Tuning a minibinder against the Pseudomonas inhibitor of vertebrate lysozyme

The starting design is an 86-residue minibinder that lays its helix across an acidic surface of its target, the inhibitor of vertebrate lysozyme from Pseudomonas. All structures and binding effects described here come from computation, not measurement.

Target sequence: MHTSFRTLAAALLMGGSAMVMAANDGQSRVNELLSSAPEYRTTWAKVVKKEERLPDWVINLSGASEQQMTAATEDGDKYLVGPLCETADTCKSKRLIVAFSLDKEDAYAMLVEVPAGLPADKSPTRHATYRYLGKPDEGMQKLLNEELRKDPNWY

Starting design: EERRFREDDYEMYAYRENGRWYIYIYSDDGYVIYIEEDGRGKLRGYVYYNNRLVHYFELPRSQFKTFEQVYNRAKRRLRRWLREQQ

Predicted complex (target, then binder):
Amino acid sequence: MHTSFRTLAAALLMGGSAMVMAANDGQSRVNELLSSAPEYRTTWAKVVKKEERLPDWVINLSGASEQQMTAATEDGDKYLVGPLCETADTCKSKRLIVAFSLDKEDAYAMLVEVPAGLPADKSPTRHATYRYLGKPDEGMQKLLNEELRKDPNWY
Amino acid sequence: EERRFREDDYEMYAYRENGRWYIYIYSDDGYVIYIEEDGRGKLRGYVYYNNRLVHYFELPRSQFKTFEQVYNRAKRRLRRWLREQQ
């Protein structure tokens, strides 16, 4: 393989499929990322390694993802951004907003928890707790919050 | 205040002096990113390779509360610039 490209067609077909899957990550869901490519697993492991007392669904990105991730740009870099809920039934109270760079080398997240019993007409923005993962700067925090604000029940 | 750490193939040293931030980031492949606060709301980044200035960038100071946040942004800037040299 290190010789000239005599095997390029076979390597391209196999490696091209991996590159094609990476190029289609804009259609991925957060709970599919870690199984879709080893680079996501490596990068996410570095993020969670720096944290204490994370729930398993955050560590494993194993919650519910009903929305496909979408592309966003921050500081000239492209990210796939999307939500993950603890379960399908707890989306309003326990969710994680996740952003991965397209090259899969950086990840950021915001864990959002709303207190139990908050009436539906009360602003969740003012009562939620926000925990940032991966040490996002304010520009990255803005990107994560813009994804959260796509929810019409987030005000 | 002062902060030093190593992460993967990067090392950072940063400190505050006279209210201004100074950050040094060293890559194992020989890049040095020097970042200084200009006192007018900017962080000025200088990228050196083989003791030559090869790239310059600016960041808004207000986007950062910690040295680690600047470090993460600077690595992304370097990585993007390197891709553009290909």
């Amino acid at each position: 393989m290190h010789t000239s490209f005599r095997t390029l067609a076979a390597a391209l077909l196999m490696g091209g499929s991996a590159m094609v899957m990476a190029a289609n990550d804009g259609q991925s869901r957060v709970n599919e990322l870690l199984s879709s490519a080893p680079e996501y697993r490596t990068t996410w492991a570095k993020v969670v390694k720096k944290e204490e007392r994370l729930p398993d669904w955050v560590i494993n990105l194993s919650g519910a993802s009903e929305q496909q991730m979408t592309a966003a740009t921050e500081d000239g870099d492209k990210y796939l951004v999307g939500p993950l809920c603890e379960t399908a039934d707890t989306c309003k109270s326990k969710r994680l907003i996740v952003a991965f760079s397209l090259d899969k080398e950086d990840a950021y997240a915001m864990l959002v928890e709303v207190p139990a019993g908050l009436p539906a007409d009360k602003s969740p923005t003012r009562h939620a707790t926000y925990r940032y993962l991966g040490k996002p700067d304010e520009g990255m925090q803005k990107l994560l919050n813009e994804e959260l604000r796509k929810d019409p029940n987030w005000y | 205040e002062e902060r030093r750490f190593r992460e993967d193939d990067y090392e950072m040293y940063a400190y505050r002096e006279n209210g201004r931030w100074y950050i040094y980031i060293y890559s194992d492949d020989g890049y040095v990113i020097y970042i200084e606060e200009d006192g007018r709301g900017k962080l000025r980044g200088y990228v050196y390779y083989n003791n030559r200035l090869v790239h310059y960038f600016e960041l808004p100071r207000s986007q950062f509360k910690t040295f680690e946040q600047v470090y993460n942004r600077a690595k992304r800037r370097l990585r993007r610039w390197l891709r553009e040299q290909q």

The binder's helix presents Arg73, Arg76, Arg77, Arg79, Arg80 and Arg83 to the target's Glu74, Asp75, Asp77, Asp103, Glu105, Asp106 and Asp137. Nearby, binder residues Gln63, Phe64, Glu68 and Gln69 follow the target segment from Lys135 to Glu138. Elsewhere the charges are reversed, with the binder's Glu7 and Asp8 meeting target Lys50 and Lys46. Each new design is made from the best one so far, called the template.

The first design carries F64R, replacing a loop phenylalanine that rests against target Asp137. Given this mutation, binding is expected to diminish. The variant cannot be placed on the target with confidence, so its contacts are unknown. An arginine beside an aspartate looks attractive, but the ring may supply packing that a flexible, charged chain cannot.

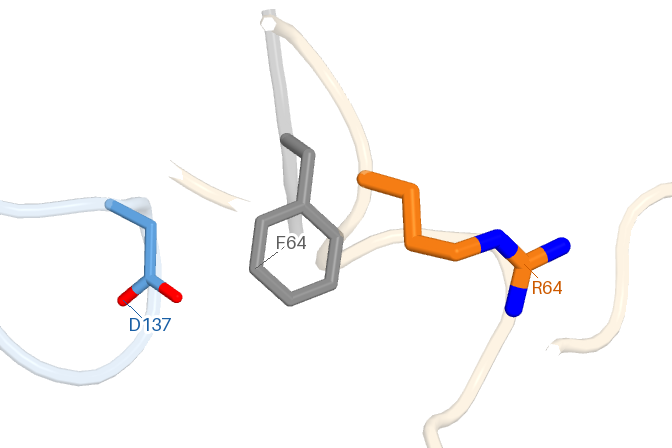
The F64R site and target Asp137, with the old side chain in gray, the new one in orange and the target in blue. Here and below, any dashes link polar atoms that lie close in one sampled model; the text goes by what most predictions agree on, which may be fewer bonds.

D29E lengthens an acidic loop residue that has no lasting contact with the target. Should it be adopted, the target is predicted to be held more tightly. Glu29 makes no steady contact either, so the interface does not explain the gain. D29E joins the template.

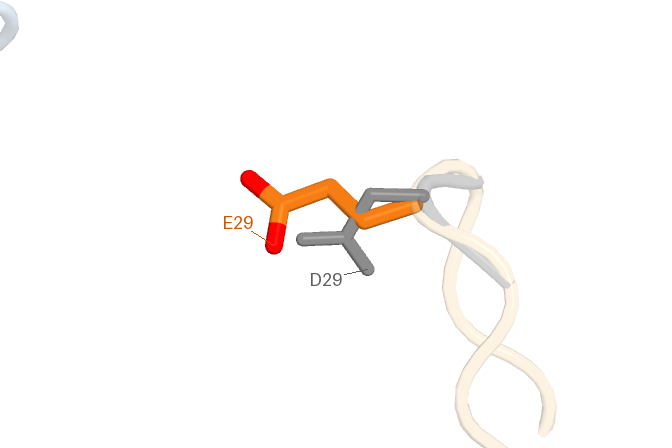
The D29E site, with the old binder laid onto the new pose and no target residue near enough to draw.

Q63R/R77E changes a loop glutamine whose backbone hydrogen-bonds to that of target Glu138, and a helix arginine paired with target Asp75. Of the template and this variant, the better predicted binder is the template, by a wide margin. No reliable complex emerges. Glu77 would probably repel target Asp75, although the effects of the two mutations cannot be separated.

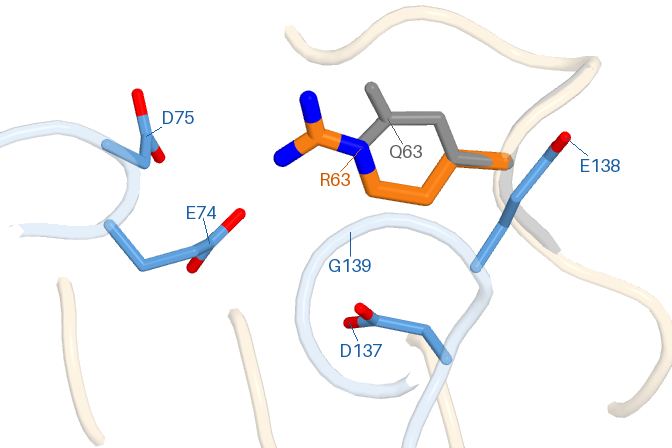
Q63R, with the variant laid onto the earlier pose, beside target Glu74, Asp75, Asp137, Glu138 and Gly139.

Q63K/N72R alters the same glutamine next to target Glu138, together with a helix asparagine that only grazes target Tyr108, Gly134 and Lys135. This variant's predicted affinity sinks far below the template's, and its placement is uncertain. Arg72 might crowd or repel target Lys135, but the loss of binder Gln63 could matter as much.

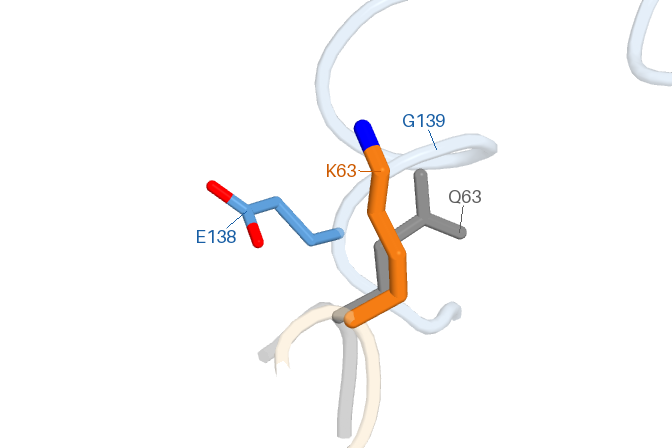
Q63K beside target Glu138 and Gly139.

R76I/R79A replaces two helix arginines. Arg76 forms salt bridges with target Glu74 and Asp77 and a hydrogen bond with target Tyr79, while binder Arg79 pairs with target Asp103, Glu105 and Asp106. Compared with the template, the design is predicted to lose a great deal of affinity. It has no dependable pose. Nonpolar side chains presumably offer these carboxylates nothing in return for displacing their water, though each mutation's share is unknown.

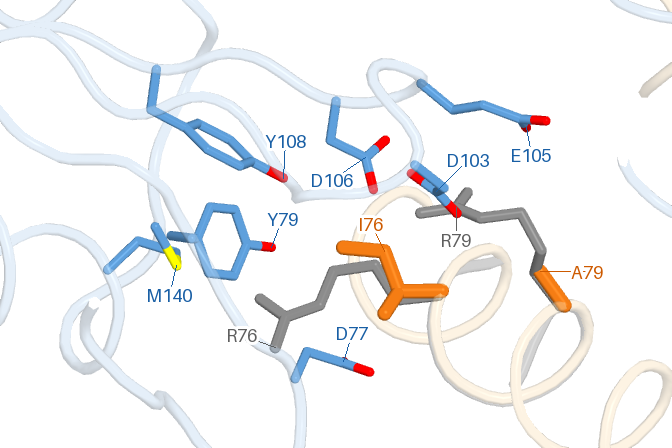
R76I/R79A, with the variant laid onto the earlier pose, near target residues including Asp77, Tyr79, Asp103, Glu105 and Asp106.

D8L puts leucine in place of the loop aspartate that pairs with target Lys46. With this change, the model expects greatly diminished binding. Leu8 finds no stable partner on the target. Leucine resembles aspartate in shape but has no charge, which suggests that the salt bridge is what makes this position valuable.

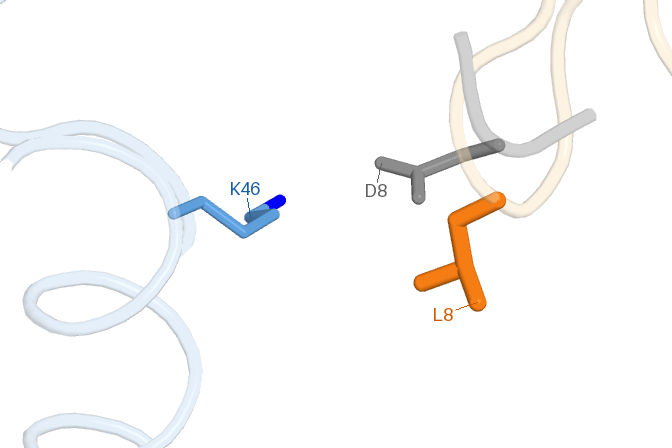
D8L beside target Lys46.

R4V/Q69D combines a change at strand residue Arg4, which has no steady target contact, with one at helix residue Gln69, which lies against target Pro136 and Asp137 and hydrogen-bonds to the proline's backbone. If both are adopted, the target is expected to be held far more weakly. The model settles on no clear arrangement. Aspartate cannot donate glutamine's hydrogen bond and would bring negative charge near target Asp137, a plausible cause, although R4V may contribute.

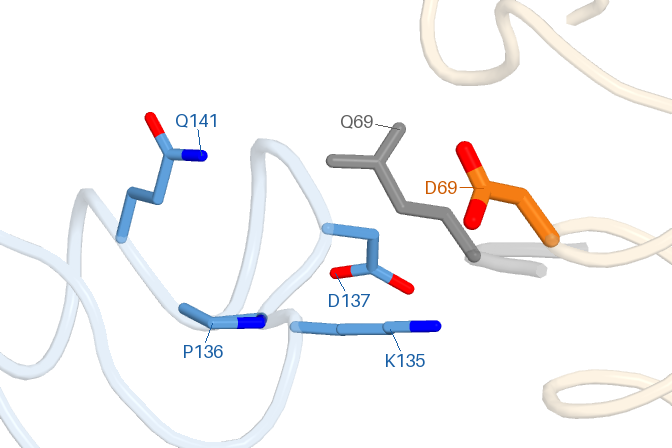
Q69D among target Lys135, Pro136, Asp137 and Gln141.

R73M changes the helix arginine that bridges target Glu74, Asp75 and Asp137. Between this variant and the template, the prediction strongly favors the template. The variant's position on the target is unresolved. Methionine keeps a long, flexible chain, so the likely loss is the charged tip that links separate acidic stretches of the target.

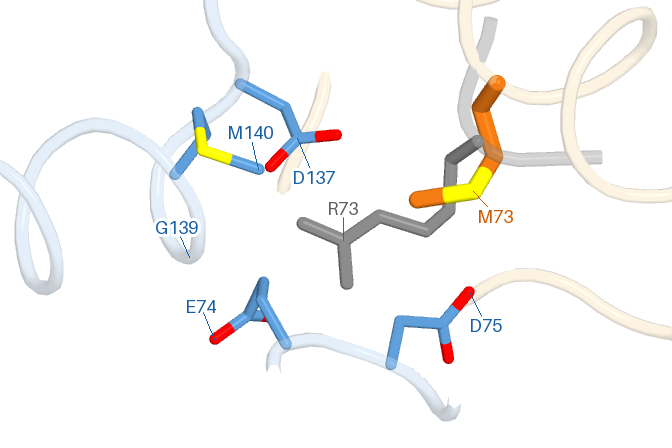
R73M among target Glu74, Asp75, Asp137, Gly139 and Met140.

R77A trims away the helix side chain that forms a salt bridge with target Asp75. The variant's computed affinity falls far below the template's, and no trustworthy pose is found. This mutation stands alone, so it suggests that Arg77 matters in itself, even though binder Arg73 reaches the same aspartate.

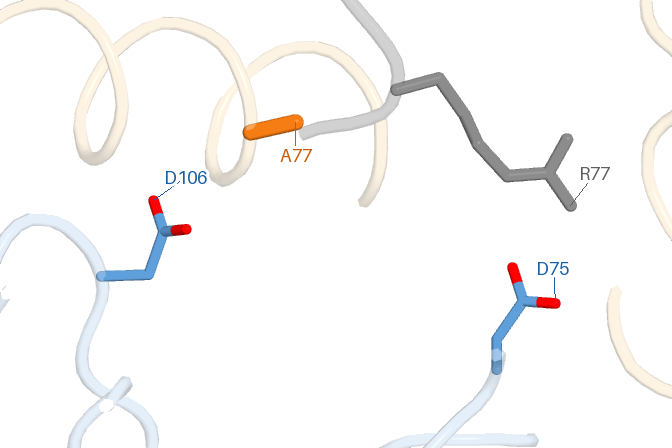
R77A, with the variant laid onto the earlier pose, near target Asp75 and Asp106.

E7D shortens the strand glutamate that pairs with target Lys50. Relative to the template, it is predicted to reduce affinity. Asp7 only brushes the lysine. The charge is unchanged, but a side chain shorter by one methylene group apparently lacks the reach to keep the salt bridge.

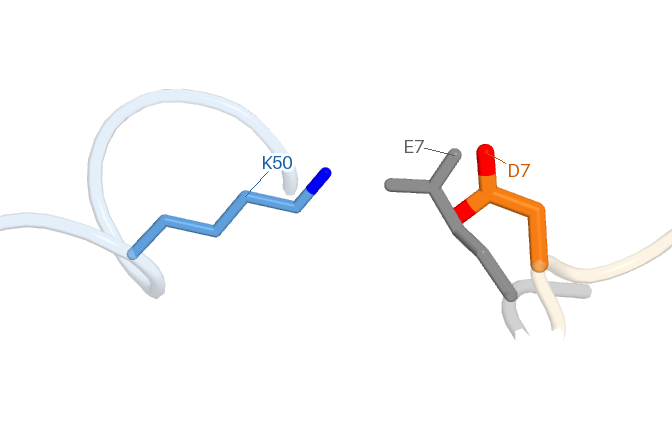
E7D beside target Lys50.

N72H/R83M changes two helix residues: Asn72, in glancing contact with target Tyr108, Gly134 and Lys135, and Arg83, paired with target Asp77 and Asp103. Given these mutations, much weaker binding is expected. The complex cannot be modelled with confidence. Losing the salt bridges of Arg83 is a reasonable explanation, but the bulkier His72 may also fit poorly.

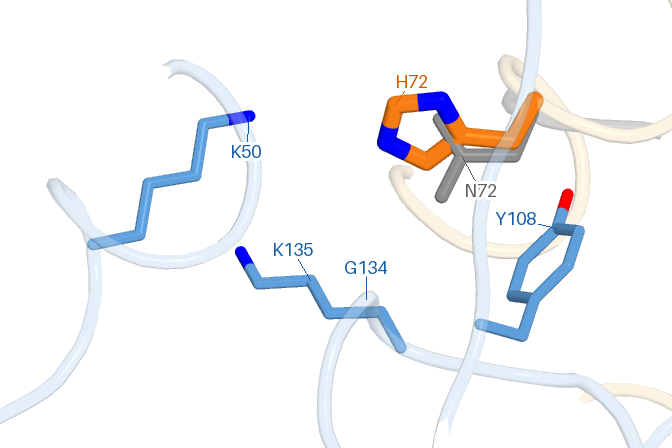
N72H near target Lys50, Tyr108, Gly134 and Lys135.

T66E places an acid at a loop position where threonine makes no persistent target contact. Should it be adopted, the model expects a tighter hold on the target. Glu66 lies against target Lys135 and forms a salt bridge with it. Binder Gln69 now touches that lysine too, and binder Asn72 gains hydrogen bonds to the backbone of target Gly134 and Lys135. The new charge pair probably helps seat its neighbors along this target loop. T66E is carried forward with D29E.

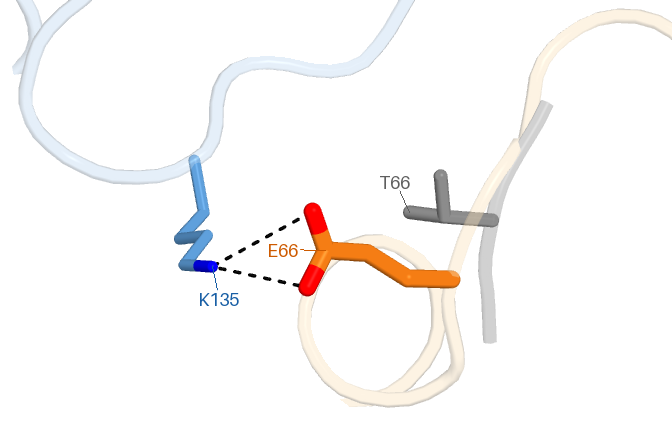
T66E beside target Lys135.

R73K/R77I revisits Arg73, which pairs with target Glu74, Asp75 and Asp137, and Arg77, which pairs with target Asp75. Of the two designs, the template is predicted to be much the better binder. Lys73 keeps the salt bridges but no longer rests against target Asp75, and Ile77 has no steady contact. Removal of Arg77 is the likelier cause in view of R77A, although the lysine is not shown to be harmless.

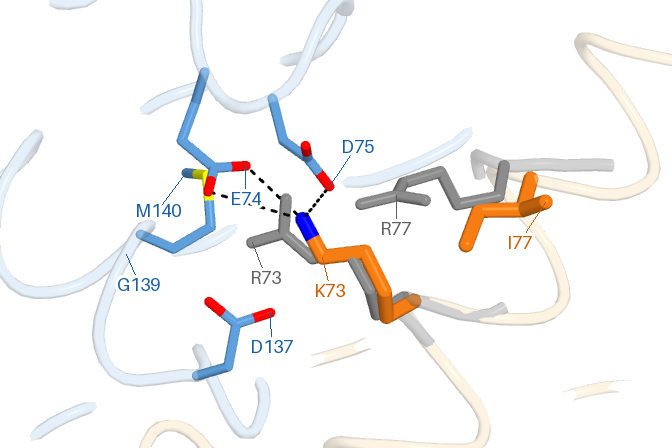
R73K/R77I among target Glu74, Asp75, Asp137, Gly139 and Met140.

K42I/N50D alters the binder's Lys42, in a strand, and Asn50, in a loop, neither of which steadily touches the target. The variant's predicted affinity rises above the template's. The new residues also lack steady contacts, but binder Arg76 gains a hydrogen bond to the backbone of target Glu74 and packing against target Tyr79. The effect seems indirect, and the contacts reveal neither how it arises nor which mutation is responsible. Both enter the template.

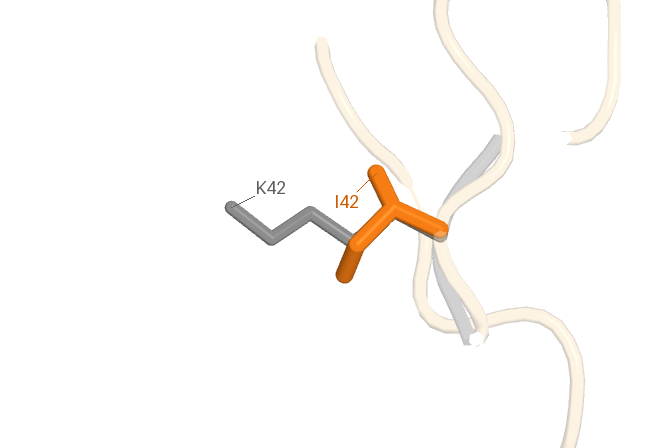
The K42I site, with no target residue near enough to draw.

E7R reverses the charge of the strand glutamate paired with target Lys50. Compared with the template, it is predicted to reduce affinity sharply. Arg7 sits close to the lysine, so repulsion probably replaces attraction. This agrees with the milder cost of E7D, which loses the salt bridge but keeps a complementary charge.

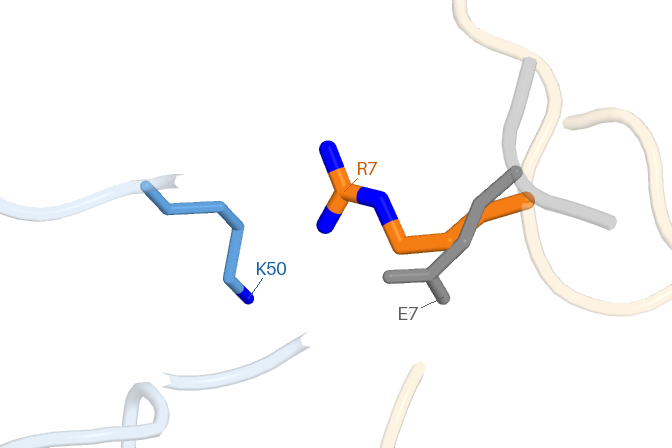
E7R beside target Lys50.

The best design overall is D29E/K42I/N50D/T66E. It is predicted to bind far better than the starting design, and its interface is modelled with confidence.

Final design: EERRFREDDYEMYAYRENGRWYIYIYSDEGYVIYIEEDGRGILRGYVYYDNRLVHYFELPRSQFKEFEQVYNRAKRRLRRWLREQQ

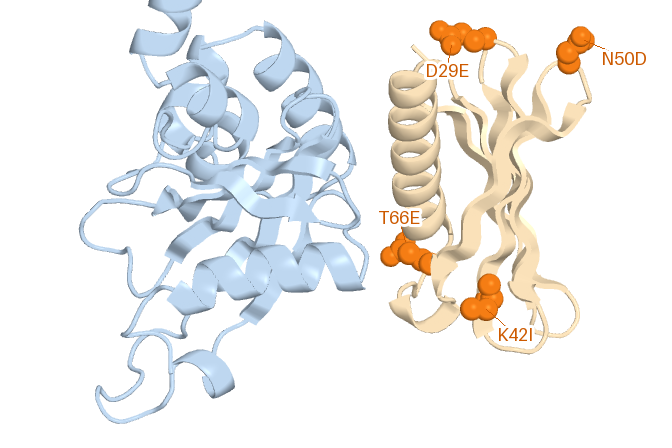
The final complex, with the target in pale blue, the binder in pale orange and the side chains changed by D29E/K42I/N50D/T66E as orange spheres.

For this target, the predictions favor a helix that presents arginines to the acidic surface. The clearest evidence is for binder Arg73 and Arg77, each costly to replace alone. Support for Arg76, Arg79 and Arg83 comes from paired mutations, and for Arg80 only from its contacts. Around this basic center, the predictions favor acids that reach the target's lysines: a full-length glutamate at binder position 7 for Lys50, aspartate at 8 for Lys46, and glutamate at 66 for Lys135.

Along the target segment from Gly134 to Glu138, the favored binder keeps Phe64 for packing and Gln63, Gln69 and Asn72 at the hydrogen-bonding positions, though these last three are never tested singly. Changes outside the interface can also improve predicted binding, for reasons that remain unclear. The predictions argue against making the helix arginines neutral or acidic, against shortening or removing the acids that face lysines, and against assuming that an acidic target welcomes extra positive charge everywhere.